Engineer: The target is the sulfur carrier subunit of molybdopterin synthase from Chloroflexota, and the binder is a nanobody.

Target sequence: MLVKVKLFATLRKYLPGATLGTAVDFEVQEGSSLLDLFALLNIPAEEVKLTYVNGIYCDPETILNNADEVGIFPPVGGG

Starting nanobody: QVQLQESGGGVVGPGGSLRLACAFSGRTDSIRAIAWFRQTPGEERDFVAAIYLNSGARSYGDFVEGRFTITRDNAKNTVNLQMNFLKPEDTADYYCAAHIIDSLGNGYYYWGQGTQVTVSS

Folding the sequences together gives this model.
């Protein structure tokens, strides 16, 4: 299945073609969670502060569905 | 360092299909993903597709809309882009690239020389 992934700020380096506000279709297995998506992208979970799915804040354990729109945001700076 | 060579470009009618190949070599253990980009004269490069070498995960530009499939051949350092239902707007130079994140966290690409795809009426 495909999900639409948009990475913000410093996280854009983890996705080829992640330019200015663009989303890419990313293939995941049916039943995958947000945590599974982070692993496929090789994003350390501690670099993720907030995740949207279809405009709604979701926990990392959230199961994704086909065509979900996922936004992933880093921490603002921890300190 | 990494070397990449594209092949499979050509001329096809609208609705046609082409299969691009990218052979990569060199320090392949440092490659995070193999990607395809395309460029028309006077425009920026557009992301087409990528396959992550460690996980096999695949990603596509939104304009692809299920028409292209990126795959990696078994036991070879070759990545293929199957392009179906081609449109005149898909006409471009197609570049293969190796995506690397170095130990300092900087992302960069090694680029191939490109292969021309022309979709003509």
């Amino acid at each position: 299945m495909l999900v639409k992934v948009k990475l913000f700020a410093t996280l854009r380096k983890y996705l080829p073609g992640a330019t200015l506000g663009t989303a890419v279709d990313f293939e995941v297995q049916e039943g995958s969670s947000l945590l599974d998506l982070f692993a496929l992208l090789n994003i350390p979970a501690e670099e993720v502060k907030l995740t949207y799915v279809n405009g709604i804040y979701c926990d990392p354990e959230t199961i994704l569905n086909n065509a979900d729109e996922v936004g992933i945001f880093p921490p603002v700076g921890g300190g | 360092q990494v070397q990449l060579q594209e092949s499979g470009g050509g001329v096809v009618g609208p609705g046609g299909s082409l299969r691009l190949a990218c052979a990569f070599s060199g320090r392949t253990d440092s490659i995070r993903a193999i990607a395809w980009f395309r460029q028309t004269p006077g425009e920026e490069r557009d992301f087409v597709a990528a396959i992550y070498l460690n996980s096999g995960a695949r990603s596509y530009g939104d304009f692809v809309e299920g028409r292209f499939t990126i795959t990696r051949d078994n036991a070879k350092n070759t990545v293929n882009l199957q392009m179906n239902f081609l449109k005149p707007e898909d006409t471009a130079d197609y570049y293969c690239a190796a995506h690397i994140i170095d130990s300092l966290g900087n992302g960069y690409y090694y680029w191939g020389q490109g292969t021309q795809v022309t979709v003509s009426s």

Where do they meet?

Analyst: The site spans the target's Tyr14 and the following loop, a strand from Val24 to Glu27, and a helix end from Ala39 to Leu41, followed by Asn42. Numbering is sequential along each chain, without an antibody scheme. All structures and binding outcomes here are computed predictions, not measurements.

Engineer: The first trial puts tyrosine in place of the binder's Ser59, which rests against target Phe26 from CDR2. Does that damage the interface?

Analyst: Yes, binding likely suffers. No reliable pose emerges, so contacts cannot explain why. The starting design remains the reference, the running best against which each trial is made and judged.

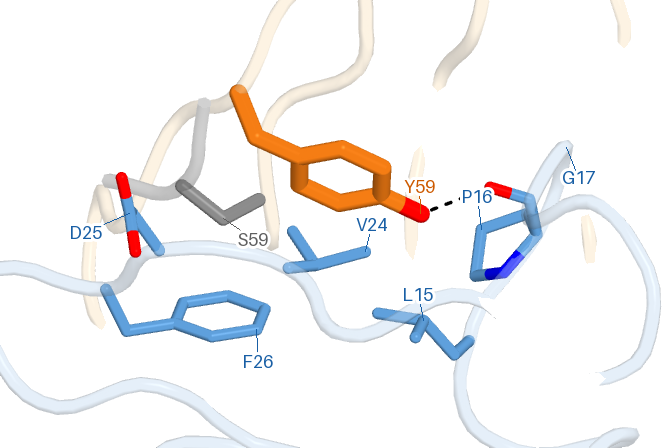
Tyrosine (orange) replaces binder Ser59 (gray), with target residues including Val24 and Phe26 in blue. The close-ups each come from a single predicted structure, whose polar contacts are dashed; the text counts only contacts that most of the models share.

Engineer: Binder Arg58, also in CDR2, pairs backbones with target Glu27 and forms a salt bridge to it. Is binding preserved with tyrosine in its place?

Analyst: No, it's predicted to fall. The binder's placement becomes uncertain, perhaps because tyrosine cannot supply the positive charge.

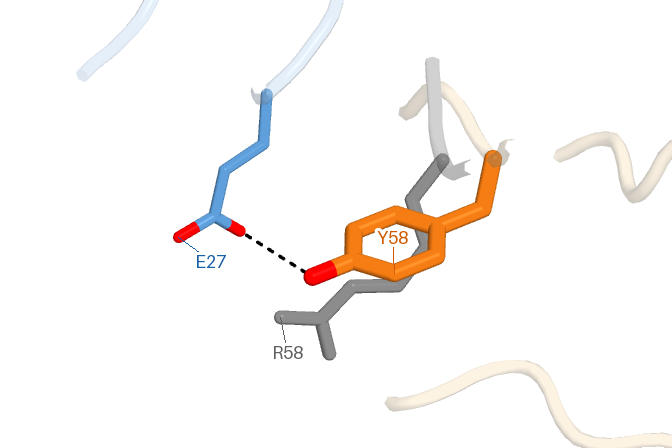
Tyrosine replaces binder Arg58 near target Glu27.

Engineer: Predict the consequence of asparagine in place of Ser59, the contact with target Phe26.

Analyst: Probably weaker engagement. Without a dependable model of the complex, the cause stays open.

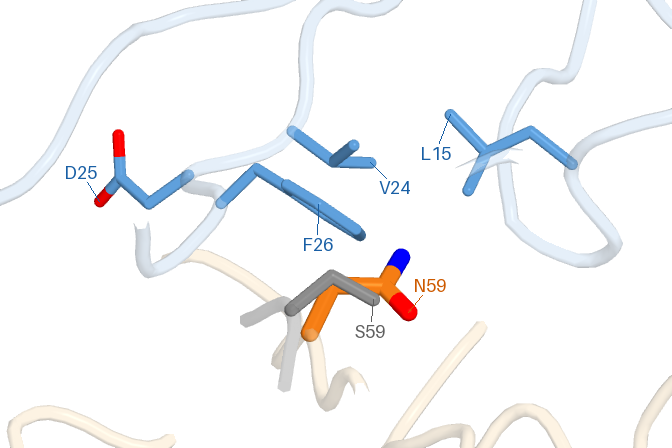
Asparagine replaces binder Ser59 near target Val24, Asp25 and Phe26.

Engineer: Does histidine in place of Arg58, target Glu27's partner, harm the interface?

Analyst: Yes, binding likely suffers. No convincing pose appears. Histidine is shorter and mostly neutral, so presumably a poor partner for the carboxylate.

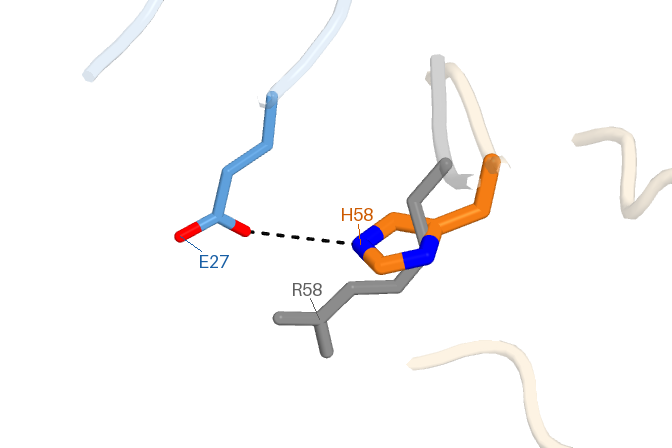
Histidine replaces binder Arg58 near target Glu27.

Engineer: Does binding survive tryptophan in place of that same salt-bridging Arg58?

Analyst: It's expected to weaken, and the pose is unsettled. A broad aromatic surface apparently doesn't compensate for the charge pair.

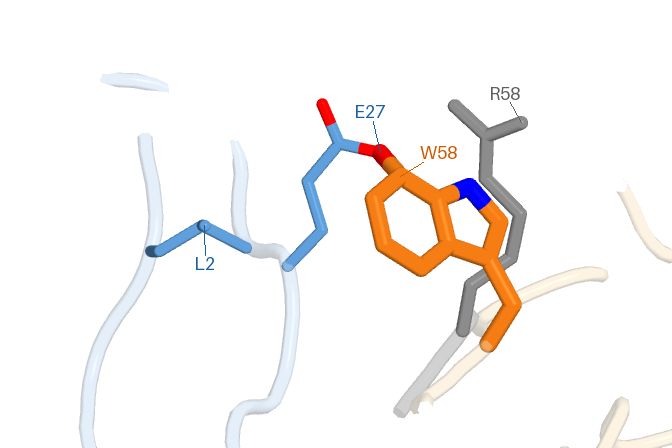
Tryptophan replaces binder Arg58 near target Leu2 and Glu27.

Engineer: What follows from valine in place of Arg58, opposite target Glu27?

Analyst: Probably weaker engagement, again without a trustworthy pose. Valine generally suits strands, which suggests that favoring backbone pairing is not enough here.

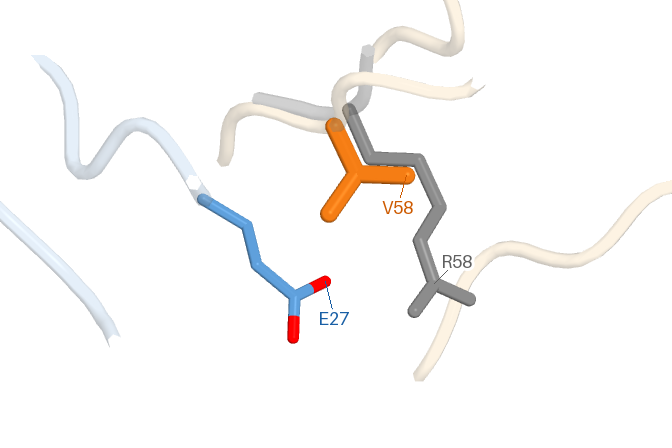
Valine replaces binder Arg58 near target Glu27.

Engineer: Ser55 in CDR2 only grazes target Leu40. Does asparagine in its place damage the interface?

Analyst: No, it likely benefits binding greatly. Asn55 hydrogen-bonds to the backbone of Leu40. Its longer amide side chain plausibly reaches a carbonyl left exposed at the helix end. This design becomes the reference.

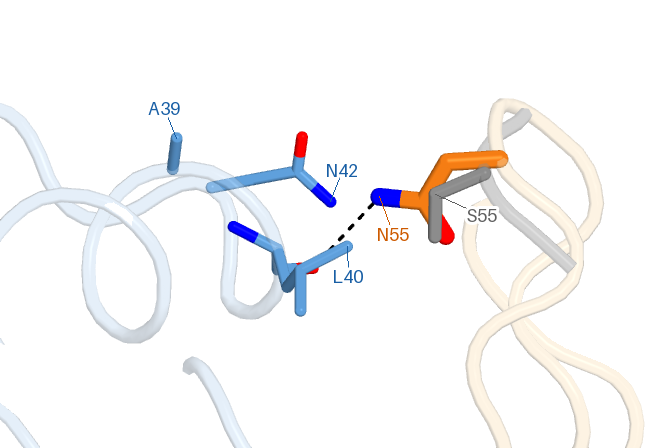
Asparagine replaces binder Ser55 near target Ala39, Leu40 and Asn42.

Engineer: Next come threonine in place of Asn54, which hydrogen-bonds to target Asn42, and arginine in place of CDR3's Ile101, which lies against target Lys13 and Tyr14. Is binding preserved?

Analyst: No, predicted binding drops sharply. Thr54 only brushes Asn42, Arg101 scarcely meets Tyr14 and Asn42, and binder Gly105 loses its backbone hydrogen bond to Lys13. Either substitution could be responsible, since both loosen contacts.

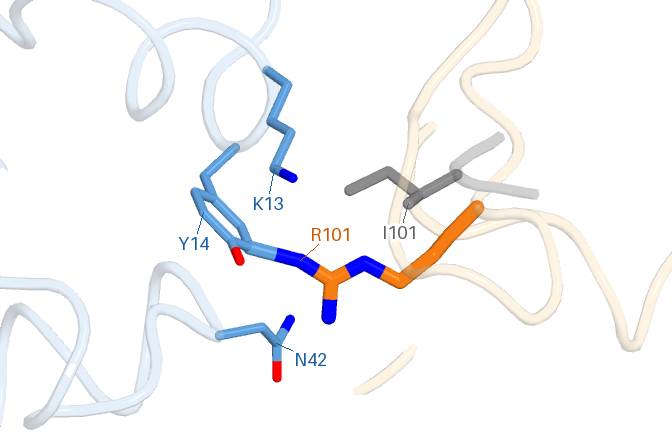
Arginine replaces binder Ile101 near target Lys13, Tyr14 and Asn42.

Engineer: Ala57 in CDR2 nestles against target Phe26 and Leu40. Predict the effect of leucine in its place.

Analyst: Probably much weaker engagement. There is no reliable pose, but a space that suits a methyl group may be too tight for leucine.

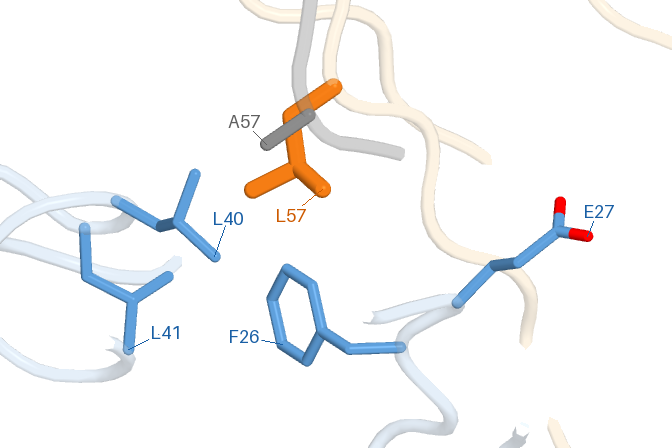
Leucine replaces binder Ala57 near target Phe26, Leu40 and Leu41.

Engineer: Consider leucine in place of CDR2's Ala50, which touches target Pro16, with methionine in place of Asn55, the link to target Leu40's backbone. Is the interface damaged?

Analyst: Yes, binding likely suffers badly, and the arrangement is uncertain. Crowding at Pro16 or loss of the amide's hydrogen bond could each contribute.

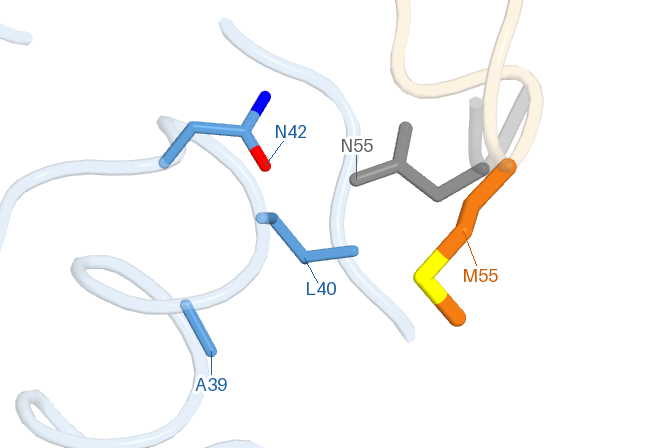
Methionine replaces binder Asn55 near target Leu40 and Asn42, with the variant overlaid on the earlier design's pose.

Engineer: Is binding preserved with aspartate in place of Asn55 and tyrosine in place of Ala57, changing the bond to target Leu40 and the packing on Phe26 and Leu40?

Analyst: No, it's predicted to be far weaker, with no settled pose. Aspartate lacks the amide donor and tyrosine adds bulk, but this trial cannot separate their effects.

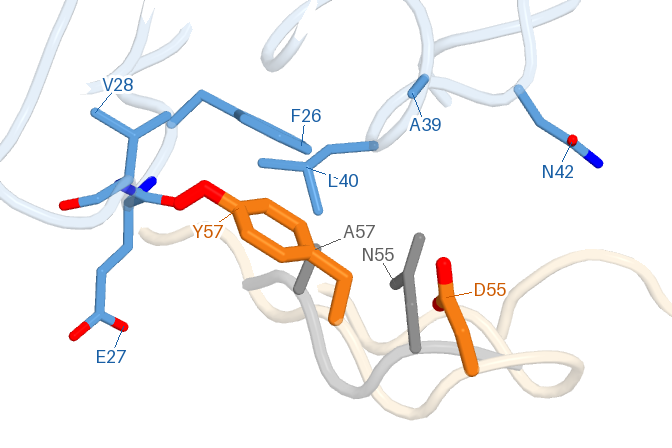
Aspartate and tyrosine replace binder Asn55 and Ala57 near target Phe26, Leu40 and Asn42.

Engineer: With Asn55 in the reference, what do you expect from tyrosine in place of Ser59, which still touches target Phe26?

Analyst: Probably stronger engagement, and Tyr59 joins the reference. It packs against target Leu15, Val24 and Phe26 and hydrogen-bonds to Pro16's backbone. Binder Phe47, Ala50 and Tyr52 lose their packing on Pro16, while Phe47 picks up target Ala18.

The ring seems to cover a hydrophobic patch that serine cannot. The same substitution lowers predicted binding in the starting design, so its value depends on Asn55, which may anchor the binder enough to allow this rearrangement.

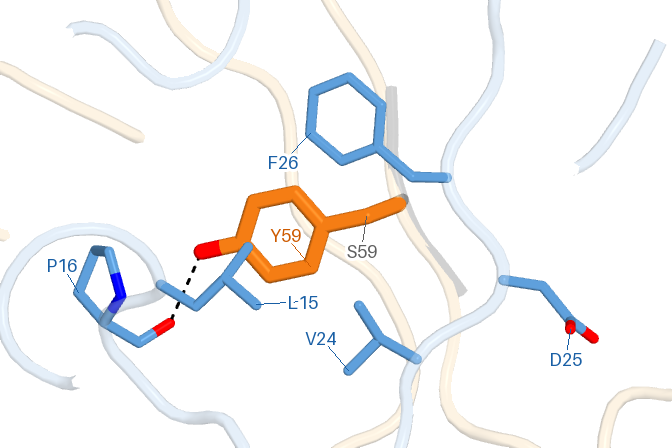
Tyrosine replaces binder Ser59 near target Leu15, Pro16, Val24 and Phe26.

Engineer: Take arginine in place of Asn55, bonded to target Leu40, and leucine in place of Arg58, paired with target Glu27. Do they hurt the interface?

Analyst: Yes, binding likely suffers greatly. Arg55 lies against target Ala39 and Leu40 without the hydrogen bond, and Leu58 merely skims Asp25 and Phe26. Binder Asn54 and Tyr60 lose their bonds to target Asn42 and Asp25. Binder Arg32 gains bonds to the target backbone at Tyr14 and Leu41, apparently too little to offset the disrupted polar network.

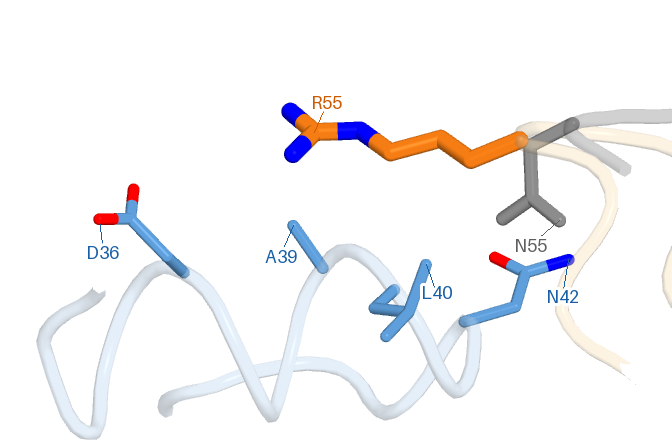
Arginine replaces binder Asn55 near target Asp36, Ala39 and Leu40.

Engineer: Does binding hold with methionine in place of Ala57, against target Phe26 and Leu40, and isoleucine in place of Arg58, target Glu27's partner?

Analyst: No, a large loss is predicted, with no dependable pose. Extra bulk at 57 and the missing charge at 58 are both plausible causes.

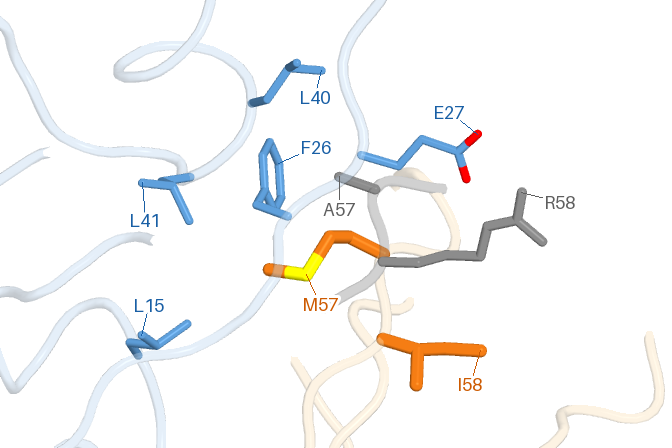
Methionine and isoleucine replace binder Ala57 and Arg58 near target Phe26, Glu27 and Leu40.

Engineer: Predict the consequence of aspartate alone in place of Asn55, at the hydrogen bond to target Leu40.

Analyst: Probably far weaker engagement. The pose is unresolved, but the chemistry is suggestive: aspartate has nearly asparagine's shape, yet its carboxylate cannot donate a hydrogen bond and would repel a backbone carbonyl.

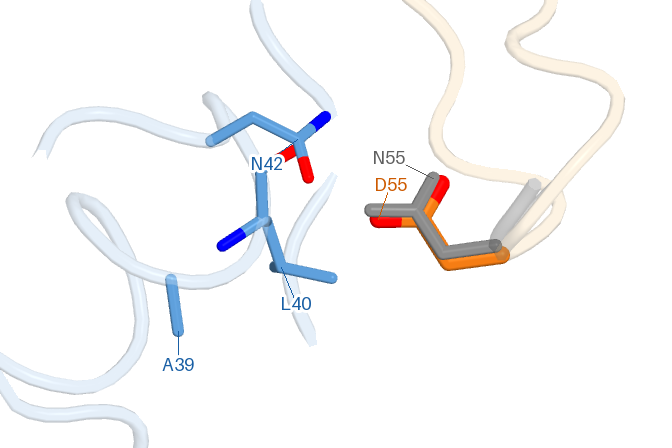
Aspartate replaces binder Asn55 near target Ala39, Leu40 and Asn42.

Engineer: Now glutamine goes in place of Asn55, target Leu40's partner, and tryptophan in place of CDR3's Tyr109, which touches target Pro16 and hydrogen-bonds to Gly17's backbone. Is that damaging?

Analyst: Yes, binding likely suffers severely. Gln55 and Trp109 rest on Leu40 and Pro16 respectively, but neither keeps its hydrogen bond. Binder Arg58 and Tyr60 also lose their backbone pairing with the target strand, although binder Arg32 and Tyr59 gain contacts. Either larger side chain might push the binder out of alignment.

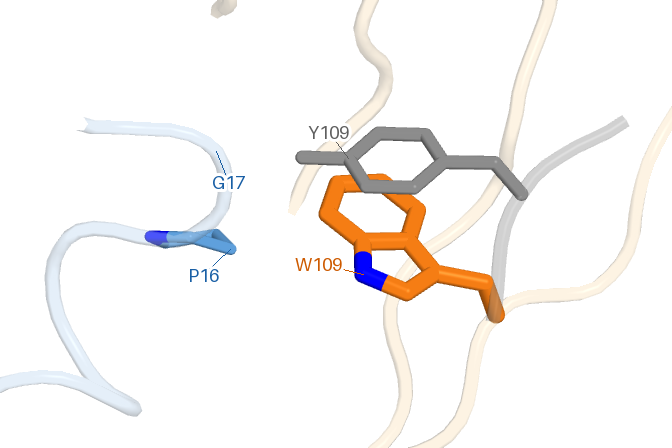
Tryptophan replaces binder Tyr109 near target Pro16 and Gly17.

Engineer: In the reference, CDR1's Arg32 has no consistent target contact, and CDR3's His99 sits against target Pro16. Is binding preserved with asparagine in place of Arg32 and leucine in place of His99?

Analyst: Preserved and improved, by prediction, so both enter the reference. Asn32 also lacks a stable partner, Leu99 stays against Pro16, and binder Tyr109 shifts its packing from Pro16 to Gly17. Leucine may better suit proline's nonpolar ring, but neither substitution can be credited alone.

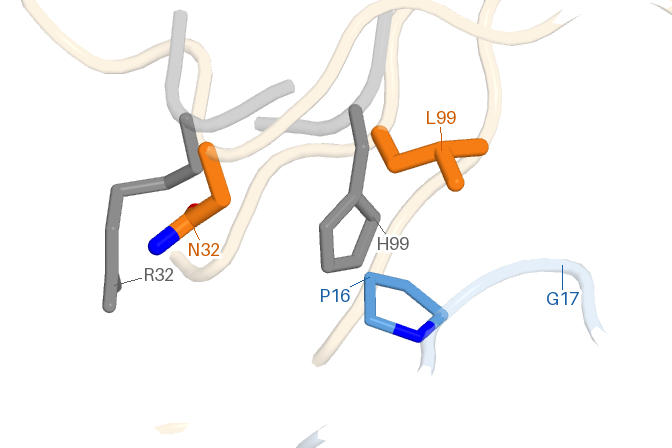
Leucine and asparagine replace binder His99 and Arg32, shown with target Pro16 and Gly17.

Engineer: Which design comes out best overall?

Analyst: The one carrying Asn32, Asn55, Tyr59 and Leu99. Its interface is modeled with confidence, and its predicted binding is far better than the starting nanobody's.

Its sequence: QVQLQESGGGVVGPGGSLRLACAFSGRTDSINAIAWFRQTPGEERDFVAAIYLNNGARYYGDFVEGRFTITRDNAKNTVNLQMNFLKPEDTADYYCAALIIDSLGNGYYYWGQGTQVTVSS

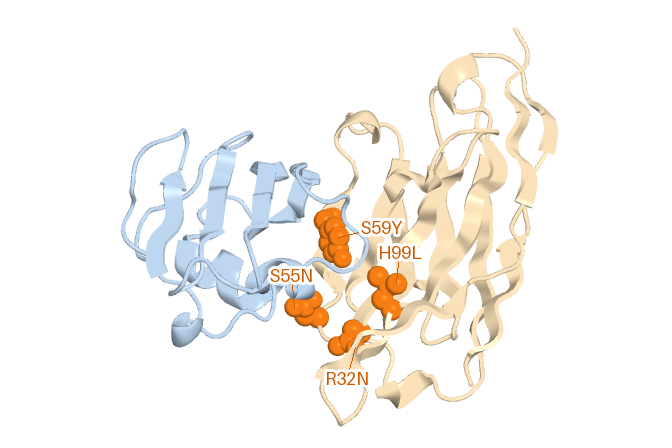
The final complex shows the target in pale blue, the binder in pale orange and the substituted side chains as orange spheres.

Engineer: What does this target want from a binder?

Analyst: The predictions favor an interface centered on CDR2. At the target's helix end, that means short, neutral amides: Asn54 for target Asn42 and Asn55 for Leu40's backbone. Along the strand, it means a positive Arg58 for Glu27, with Arg58 and Tyr60 pairing backbones with Glu27 and Asp25. Around target Phe26, the binder offers aromatic Tyr52, small Ala57 and, once Asn55 is present, Tyr59. Binder Phe37, Phe47, Leu99 and Tyr109 supply nonpolar and aromatic surfaces for the Pro16 to Ala18 loop.

They disfavor bulk at 57, uncharged replacements at 58 and an acid at 55. Longer side chains at 55, and the substitutions at 50, 54, 101 and 109, fare poorly only in pairs, so their individual effects remain uncertain.